Side-chain preferences of an antibody Fv against a bacterial MbtH protein

The surface of the bacterial MbtH protein covered by this antibody Fv spans a helix bearing both charged and aliphatic side chains, neighbouring strands and loops that present tryptophans, and a loop leading into a further helix.

Target sequence: MSTSSSSSEAMYEVVVNQEGQYSIWPVIKALPQGWTKAGKQGSKEFCLEFVSEVWTDMRPLSLRARMESMQSS

Starting design: VH: QVQLVQSGAEVKKPGASVKVSCKASGYSFKSHLIHWVRQAPGQGLEWMGYIAPVTGNTKYHQNFKDRVTMTRDTSISTAYMELSRLRSDDTAVYYCARADLDYDSALIFDYWGQGTTVTVSS VL: DIVMSQSPSSLSASVGDRVTITCKSSQSIYDSGFNQNLLAWYQQKPGKSPKLLIYWASTRESGVPDRFSGSGSGTDFTLTISSLQPEDFATYYCQQSYDGWTFGQGTKLEIK

Predicted structure:
Amino acid sequence: MSTSSSSSEAMYEVVVNQEGQYSIWPVIKALPQGWTKAGKQGSKEFCLEFVSEVWTDMRPLSLRARMESMQSS
Amino acid sequence: QVQLVQSGAEVKKPGASVKVSCKASGYSFKSHLIHWVRQAPGQGLEWMGYIAPVTGNTKYHQNFKDRVTMTRDTSISTAYMELSRLRSDDTAVYYCARADLDYDSALIFDYWGQGTTVTVSS
Amino acid sequence: DIVMSQSPSSLSASVGDRVTITCKSSQSIYDSGFNQNLLAWYQQKPGKSPKLLIYWASTRESGVPDRFSGSGSGTDFTLTISSLQPEDFATYYCQQSYDGWTFGQGTKLEIK
């Protein structure tokens, strides 16, 4: 298993917040408040591949919950 | 630098399909999303959907989901938008636009193609 | 969809004027996940594609002159051009990205 990260390339990680939104964050920077690691790191392209597979509805979770509540009542 | 170059103008009849291409250069094609936005004559901008070139995954606006197909060919850094069952009100300029998912960049359209005019007339 | 309403629809102004364009969303577009209002402003000249000016309501895109500024939050946003230049005559669009992507109808800025 080969890692996608190398010493010649800036290394990124996938981060996620409580609204289920994803971002690609440089591994050398401290995480911004409200974001946690999603468990993938490597090149920007590698991280985006993961994000594109998992972040299929870009609406924040709180908005989605509000929309579903309005429809069910 | 970053460029999105689109295919040329099209004239179509109602009921036909059109496929517009968007060739990216000056950046890693798989590192960003490609969105498609159209503008009817004298009207504002209307978002149609996006494709993630890295995977081919798509998201379409509900108004287009039954008629639009977005694809890409990563070997030539090109995205495609195909709209079927054309109507006269599909006459518009169709743009591709690049977006980033970086935390430091909002979901914004930082580079746009030059636009492709599609005219649908009987 | 979130409706984005711009005003005025058009205005005439002279070089050197200060102009203000407003944009209102049908609901708040503040995103607590990003801690930002997800509003962008674009400039479009006739026959050309749009050009990004402002994102996150108030952040200027690289290369955009500092006479362009954005402000506002929640549902009410403004674009201000502090000293109008000849190249600024264009149509301006706001855009939200909180619930999908929708644009205002545009504000046409013409030379007086």
């Amino acid at each position: 298993m080969s890692t996608s990260s190398s010493s010649s390339e800036a290394m990124y990680e996938v981060v996620v917040n409580q609204e289920g939104q994803y971002s690609i964050w440089p591994v050398i920077k401290a995480l911004p408040q409200g974001w946690t690691k999603a468990g993938k790191q490597g090149s920007k392209e590698f991280c985006l591949e993961f994000v594109s597979e998992v972040w299929t509805d870009m609406r924040p979770l709180s908005l989605r919950a509000r929309m579903e509540s309005m429809q069910s009542s | 630098q970053v460029q999105l170059v689109q295919s040329g103008a099209e004239v179509k009849k109602p009921g036909a399909s059109v496929k517009v291409s968007c060739k990216a250069s000056g950046y890693s094609f798989k590192s960003h999303l490609i969105h498609w936005v159209r503008q009817a004559p004298g009207q504002g901008l209307e978002w149609m959907g996006y494709i993630a070139p890295v995977t081919g995954n798509t998201k379409y606006h509900q108004n287009f989901k039954d008629r639009v197909t977005m694809t890409r060919d990563t070997s030539i850094s090109t995205a495609y938008m195909e709209l079927s069952r054309l109507r006269s009100d599909d006459t518009a300029v169709y743009y591709c636009a690049r977006a980033d998912l970086d935390y430091d960049s909002a979901l914004i359209f930082d580079y746009w193609g030059q636009g492709t005019t599609v005219t649908v007339s009987s | 969809d979130i409706v984005m309403s711009q005003s005025p629809s058009s205005l005439s102004a002279s070089v050197g004027d200060r102009v203000t364009i407003t944009c209102k969303s049908s609901q708040s577009i503040y995103d607590s996940g990003f801690n930002q209002n997800l509003l962008a402003w674009y400039q479009q000249k006739p026959g050309k594609s749009p050009k990004l000016l402002i994102y996150w309501a108030s952040t200027r895109e690289s290369g955009v002159p500092d006479r362009f500024s954005g402000s506002g939050s929640g549902t009410d946003f403004t674009l201000t051009i502090s000293s109008l230049q000849p190249e600024d005559f264009a149509t301006y669009y706001c855009q939200q990205s909180y619930d999908g992507w929708t644009f205002g109808q545009g504000t046409k800025l013409e030379i007086k």

The structures and binding outcomes described here all come from prediction, and none has been measured. Binder residues carry the prefix H: or L: for the heavy or light chain, while target residues have no prefix. Numbering is sequential along each chain and follows no antibody scheme. Each candidate is made from, and compared with, the best design so far, called the working design.

1. The likely effect of H:D100S + L:Y98P is that binding gets stronger. In CDR-H3, H:Asp100 forms a salt bridge with Lys44, whereas serine finds no lasting partner. In CDR-L3, proline keeps the contact of L:Tyr98 with Pro60 but gives up Leu63. New packing appears elsewhere, with H:Leu33 on Met58, L:Phe34 on Trp55 and L:Asp99 on Met67, and may outweigh these losses. Both changes are carried forward.

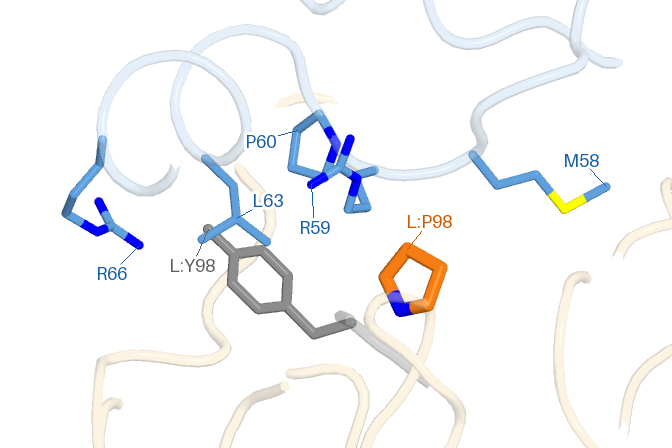
L:Y98P is shown beside target Pro60 and Leu63, with the old side chain in gray, the new one in orange and target residues in blue. These views use one predicted model apiece and draw its polar contacts as dashes; a bond that most other predictions lack is treated as absent in the text.

2. With H:S31T + H:L33Y, the Fv is predicted to bind about as tightly as the working design. Within CDR-H1, threonine lies against Lys44 where H:Ser31 meets Leu48, and tyrosine rests on Met58 as H:Leu33 does. Gains around Glu45 and Leu48 appear to offset lost packing on Glu53 and Trp55. Neither change is kept.

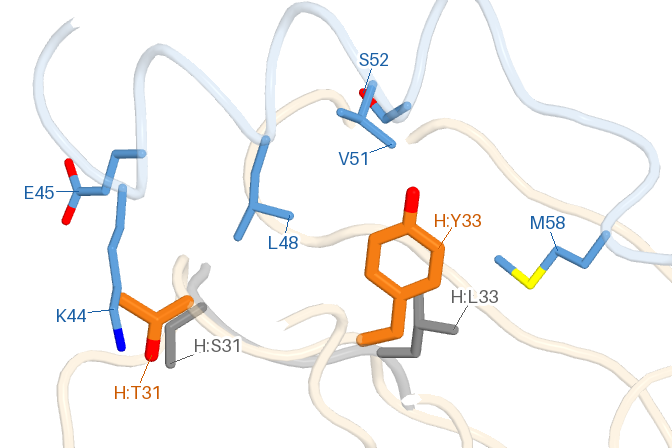
H:S31T + H:L33Y is shown with target Lys44, Glu45, Leu48 and Met58.

3. What H:A52V does, in the model, is boost binding. H:Ala52 in CDR-H2 only grazes Ser52, while the branched valine sits against both Leu48 and Ser52, probably filling space over the target helix. H:Leu33 and H:Val54 also settle on Leu48, although H:Leu33 leaves Met58 and H:Thr55 leaves Glu53. The backbone of H:Leu101 trades a hydrogen bond with Ser23 for one with the Ile24 backbone. Valine joins the working design.

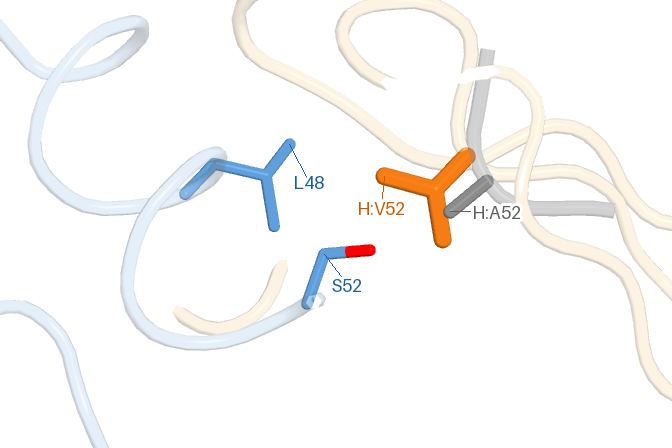
H:A52V is shown with target Leu48 and Ser52.

4. Applied to the working design, L:P98Y is predicted to be binding-neutral. Proline here lies against Met58, and the restored tyrosine covers Pro60 and Leu63 instead. L:Asp99 gains Arg59 as L:Trp101 loses Met58, in what seems an even exchange. This suggests that the first candidate owes more to H:D100S than to its proline, although the background now differs. L:Pro98 stays.

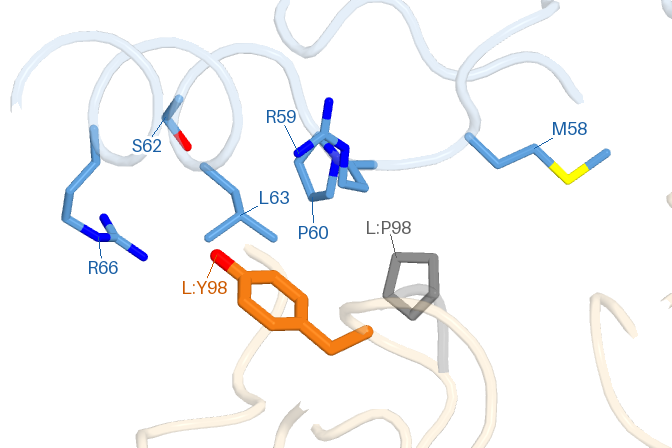
L:P98Y is shown with target Met58, Arg59, Pro60 and Leu63.

5. Judged against the working design, H:Y103F + L:D31L + L:S32Y confers greatly diminished predicted binding. Phenylalanine preserves the CDR-H3 packing on Ser23, Trp25, Pro32 and Trp35, and adds a backbone hydrogen bond to Ser23. CDR-L1, however, loses the hydrogen bonds from L:Asp31 to Gln21 and from L:Ser32 to Glu19. Leucine has no polar group to offer Gln21, and the new tyrosine makes no stable contact, so the light-chain changes are the likelier cause. The candidate is set aside.

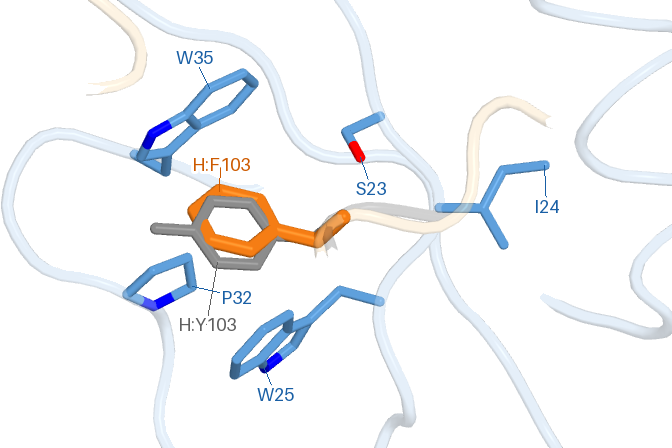
H:Y103F is shown with target Ser23, Trp25, Pro32 and Trp35.

6. The likely effect of H:Y103F + L:S32G is that binding gets neither stronger nor weaker. Phenylalanine again reproduces the packing of H:Tyr103 and its backbone bond with Ile24, while glycine gives up the bond to Glu19. Both that bond and the tyrosine hydroxyl therefore seem dispensable, which points to the removal of L:Asp31 or the bulk of L:Tyr32 as the difficulty in candidate 5. The working design is unchanged.

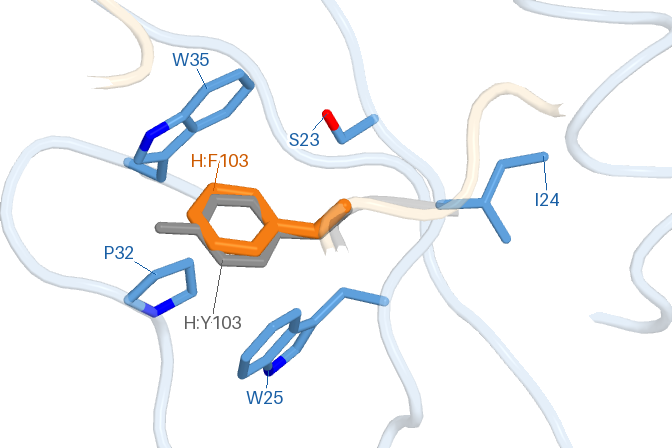
H:Y103F is shown among target Ile24, Trp25, Pro32 and Trp35.

7. With H:N57H + L:D99W, the Fv is expected to be a looser binder than the working design. In CDR-H2, H:Asn57 hydrogen-bonds to both the backbone and the side chain of Ser52, whereas histidine retains only the backbone bond and leans on Glu53. In CDR-L3, tryptophan meets Pro60 in place of the Leu63 contact made by L:Asp99. Either loss could account for the result, and neither change is adopted.

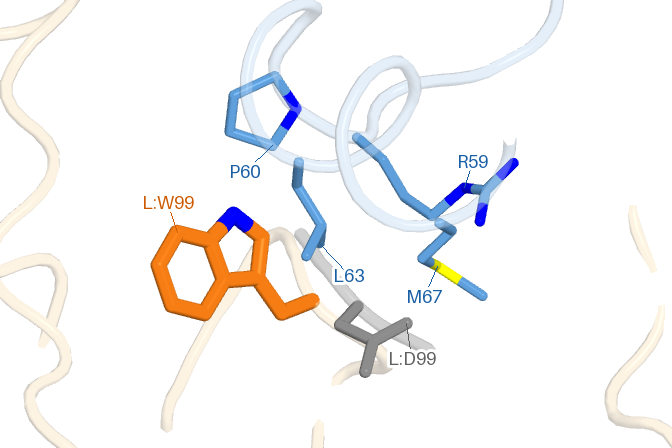
L:D99W is shown with target Arg59, Pro60, Leu63 and Met67.

8. What H:V52T + L:F34L + L:P98W does is sharply reduce predicted binding. Threonine, similar to valine in shape but polar, keeps Ser52 and loses Leu48. Leucine retains the contact of L:Phe34 with Gln21 but not its aromatic contact with Trp35. L:Trp98 covers Pro60 and Leu63 much as tyrosine does. Elsewhere, H:Thr55 and H:Asn57 lose contacts with Ser52, and H:Leu101 leaves Trp55. Poorer hydrophobic packing is a plausible cause, though no single change can be blamed, and all are dropped.

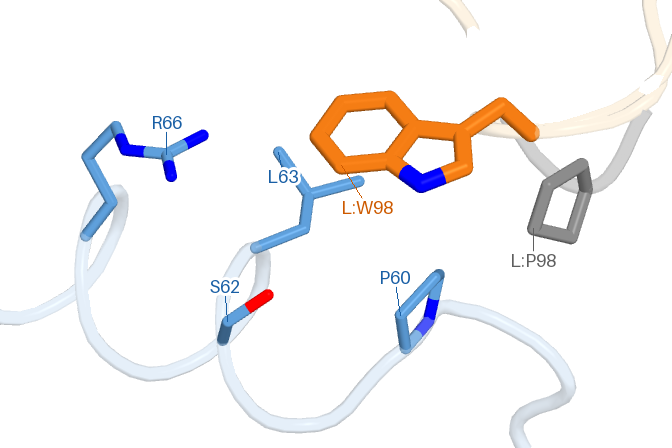
L:P98W is shown with target Pro60, Leu63 and Arg66, the old binder being laid onto the new pose.

9. Applied to the working design, H:L101I + H:D102W + L:W101V is predicted to disfavor binding strongly. Beforehand, H:Leu101 nestles among Leu48, Val51, Trp55 and Met58, H:Asp102 pairs with Lys44, and L:Trp101 rests on Met58. The candidate cannot be placed reliably on the target, so its contacts are unknown. Reshaping this hydrophobic centre while removing a salt bridge may be more than the interface tolerates. The working design stands.

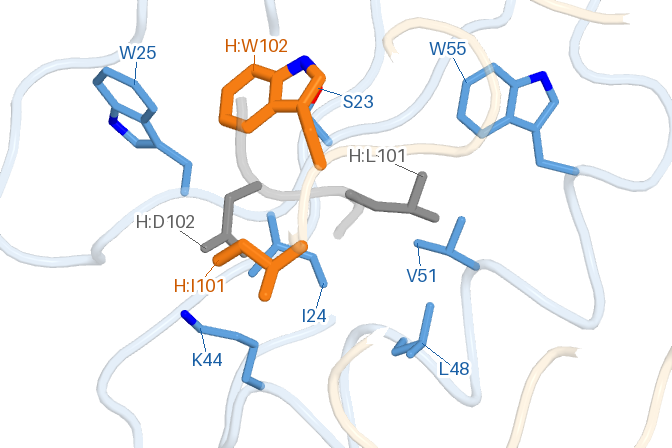
H:L101I + H:D102W is laid onto the earlier design's pose, beside target Lys44, Leu48, Val51 and Trp55.

10. Judged against the working design, H:A99M + H:Y103F + L:P98Y confers improved binding in the model. H:Ala99 in CDR-H3 has no regular partner, and methionine just brushes Met58. H:Phe103 keeps the contacts of tyrosine, L:Tyr98 exchanges Met58 for Pro60 and Leu63, and H:Asp102 loses packing on Lys44 while retaining its salt bridge. The neutral results of candidates 4 and 6 hint at the methionine or a joint effect, but the contacts do not clearly explain the gain. All three changes are carried forward.

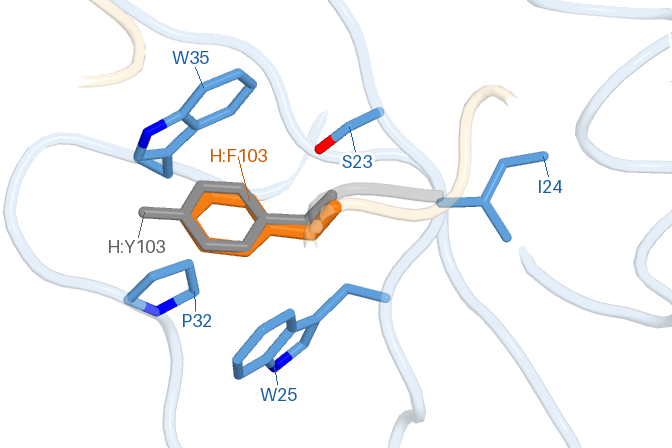
H:Y103F is shown beside target Ser23, Ile24, Trp25, Pro32 and Trp35.

11. The likely effect of H:L33F + H:V54Y + L:D31I is that binding gets much weaker. H:Phe33 lies on Ser52 and Met58 instead of Leu48, H:Tyr54 keeps only Glu49, and H:Val52 also loses Leu48, as though the rings were too large for this part of the helix. Isoleucine touches Glu19, Gln21 and Pro60 but cannot replace the hydrogen bond of L:Asp31. The backbone bond of H:Phe103 also shifts from Ile24 to Ser23. These effects cannot be separated, and nothing is retained.

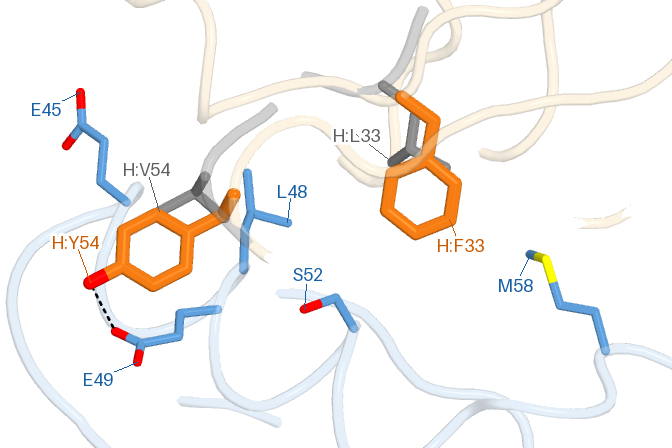
H:L33F + H:V54Y is shown with target Leu48, Glu49, Ser52 and Met58.

12. With H:F103R + L:D31H + L:F34V, the Fv is predicted to be a far looser binder than the working design. Both original phenylalanines contact Trp35, H:Phe103 also covers Ser23, Trp25 and Pro32, and L:Asp31 bonds to Gln21. No dependable arrangement of the new complex emerges, so it is only an inference that a charged arginine and a small valine substitute poorly for the rings. The changes are discarded.

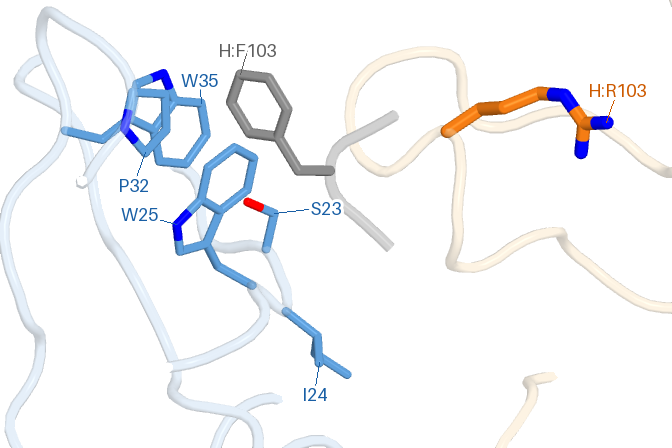
H:F103R is laid onto the earlier design's pose, beside target Trp25, Pro32 and Trp35.

13. What H:D102E does, essentially, is leave predicted binding as it was. Glutamate preserves the salt bridge to Lys44, and its longer side chain adds packing against the same residue. The flexible lysine apparently accommodates either acid. H:Asp102 remains in the working design.

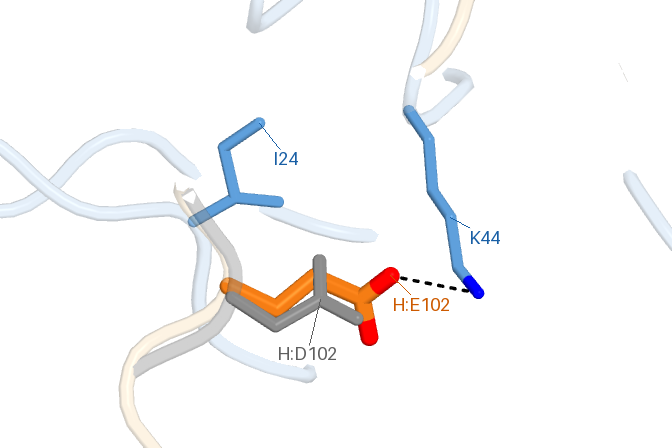
H:D102E is shown with target Ile24 and Lys44.

14. Applied to the working design, L:Y98N is expected to disfavor binding strongly. Asparagine keeps Pro60 but loses Leu63, and the hydrogen bond from H:Ser28 to Glu45 also disappears. Since proline is tolerated here without reaching Leu63, that contact is unlikely to be the whole explanation. A small polar amide may simply suit this nonpolar patch less well than either ring. Tyrosine is kept.

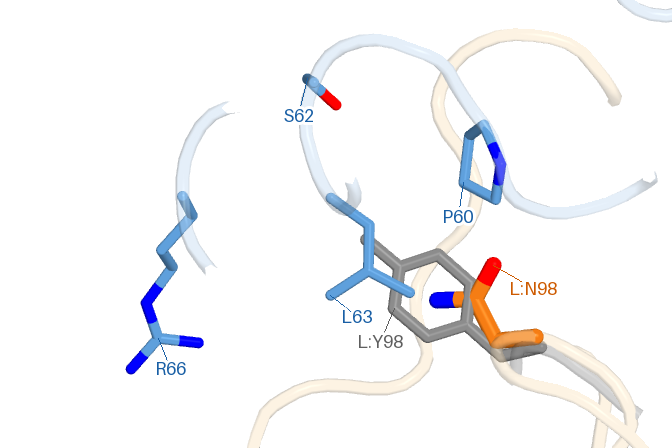
L:Y98N is shown with target Pro60, Ser62, Leu63 and Arg66.

15. Judged against the working design, H:T55K + L:G33S + L:F34Q confers greatly diminished computed binding. Lysine forms a salt bridge with Glu53 but abandons the contacts of H:Thr55 with Glu49 and Ser52, and both H:Thr55 and H:Asn57 forfeit a hydrogen bond to Ser52. Serine bonds to Asn17 and Gln21 and touches Glu19, where the L:Gly33 backbone bonds to Asn17 and Trp35. Glutamine scarcely reaches Gln21 and Trp35, the partners of L:Phe34. The new polar contacts seem not to repay these losses, and the candidate is not adopted.

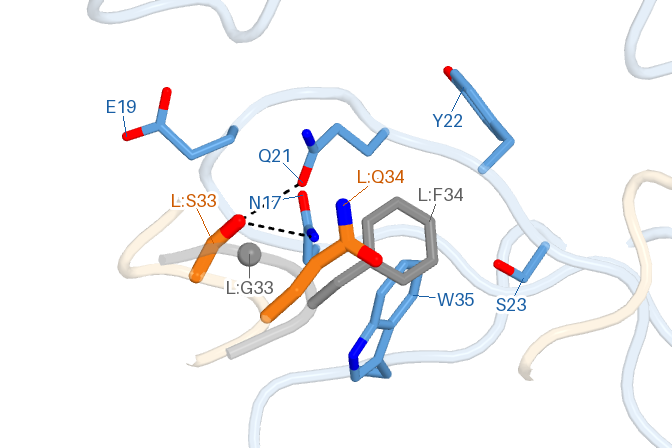
L:G33S + L:F34Q is shown with target Asn17, Glu19, Gln21 and Trp35.

The best design in the series is candidate 10, which has a confidently modelled interface and is predicted to bind far better than the start. It differs from the start by H:A52V + H:A99M + H:D100S + H:Y103F, the light chain having returned to its original sequence.

Final design: VH: QVQLVQSGAEVKKPGASVKVSCKASGYSFKSHLIHWVRQAPGQGLEWMGYIVPVTGNTKYHQNFKDRVTMTRDTSISTAYMELSRLRSDDTAVYYCARMSLDFDSALIFDYWGQGTTVTVSS VL: DIVMSQSPSSLSASVGDRVTITCKSSQSIYDSGFNQNLLAWYQQKPGKSPKLLIYWASTRESGVPDRFSGSGSGTDFTLTISSLQPEDFATYYCQQSYDGWTFGQGTKLEIK

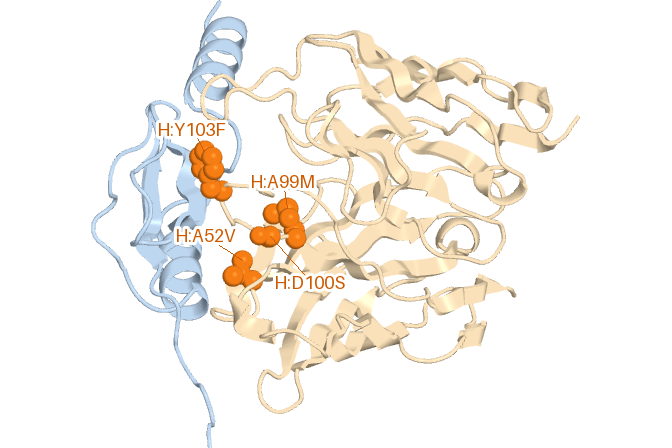
The whole final complex is shown with the target in pale blue, the binder in pale orange and the side chains that differ from the start as orange spheres.

Along the target helix, the predictions favor compact aliphatic side chains around Leu48: H:Leu33, H:Val52, H:Val54 and H:Leu101, of which only H:Val52 has its benefit isolated. Beside them, H:Thr55 and H:Asn57 supply small polar groups for Ser52. The patch around Trp25 and Trp35 appears to want aromatic rings, provided by H:Phe103 and L:Phe34, supported by CDR-H3 backbone bonds to Ile24 and by hydrogen bonds from L:Asp31 and L:Gly33. H:Tyr50 and L:Trp101 cover Met58, and L:Tyr98 covers Pro60 and Leu63, although proline is tolerated in its place. Lys44 is served equally by H:Asp102 or H:Glu102, and the favored loop carries H:Met99 and H:Ser100, with no second acid directed at that lysine.

The predictions argue most directly against asparagine in place of L:Tyr98. With less certainty, because the changes come in groups, they also disfavor crowding Leu48 with rings, replacing L:Asp31 or L:Phe34, disturbing the hydrogen bonds to Ser52, and altering the hydrophobic centre formed by H:Leu101 and L:Trp101.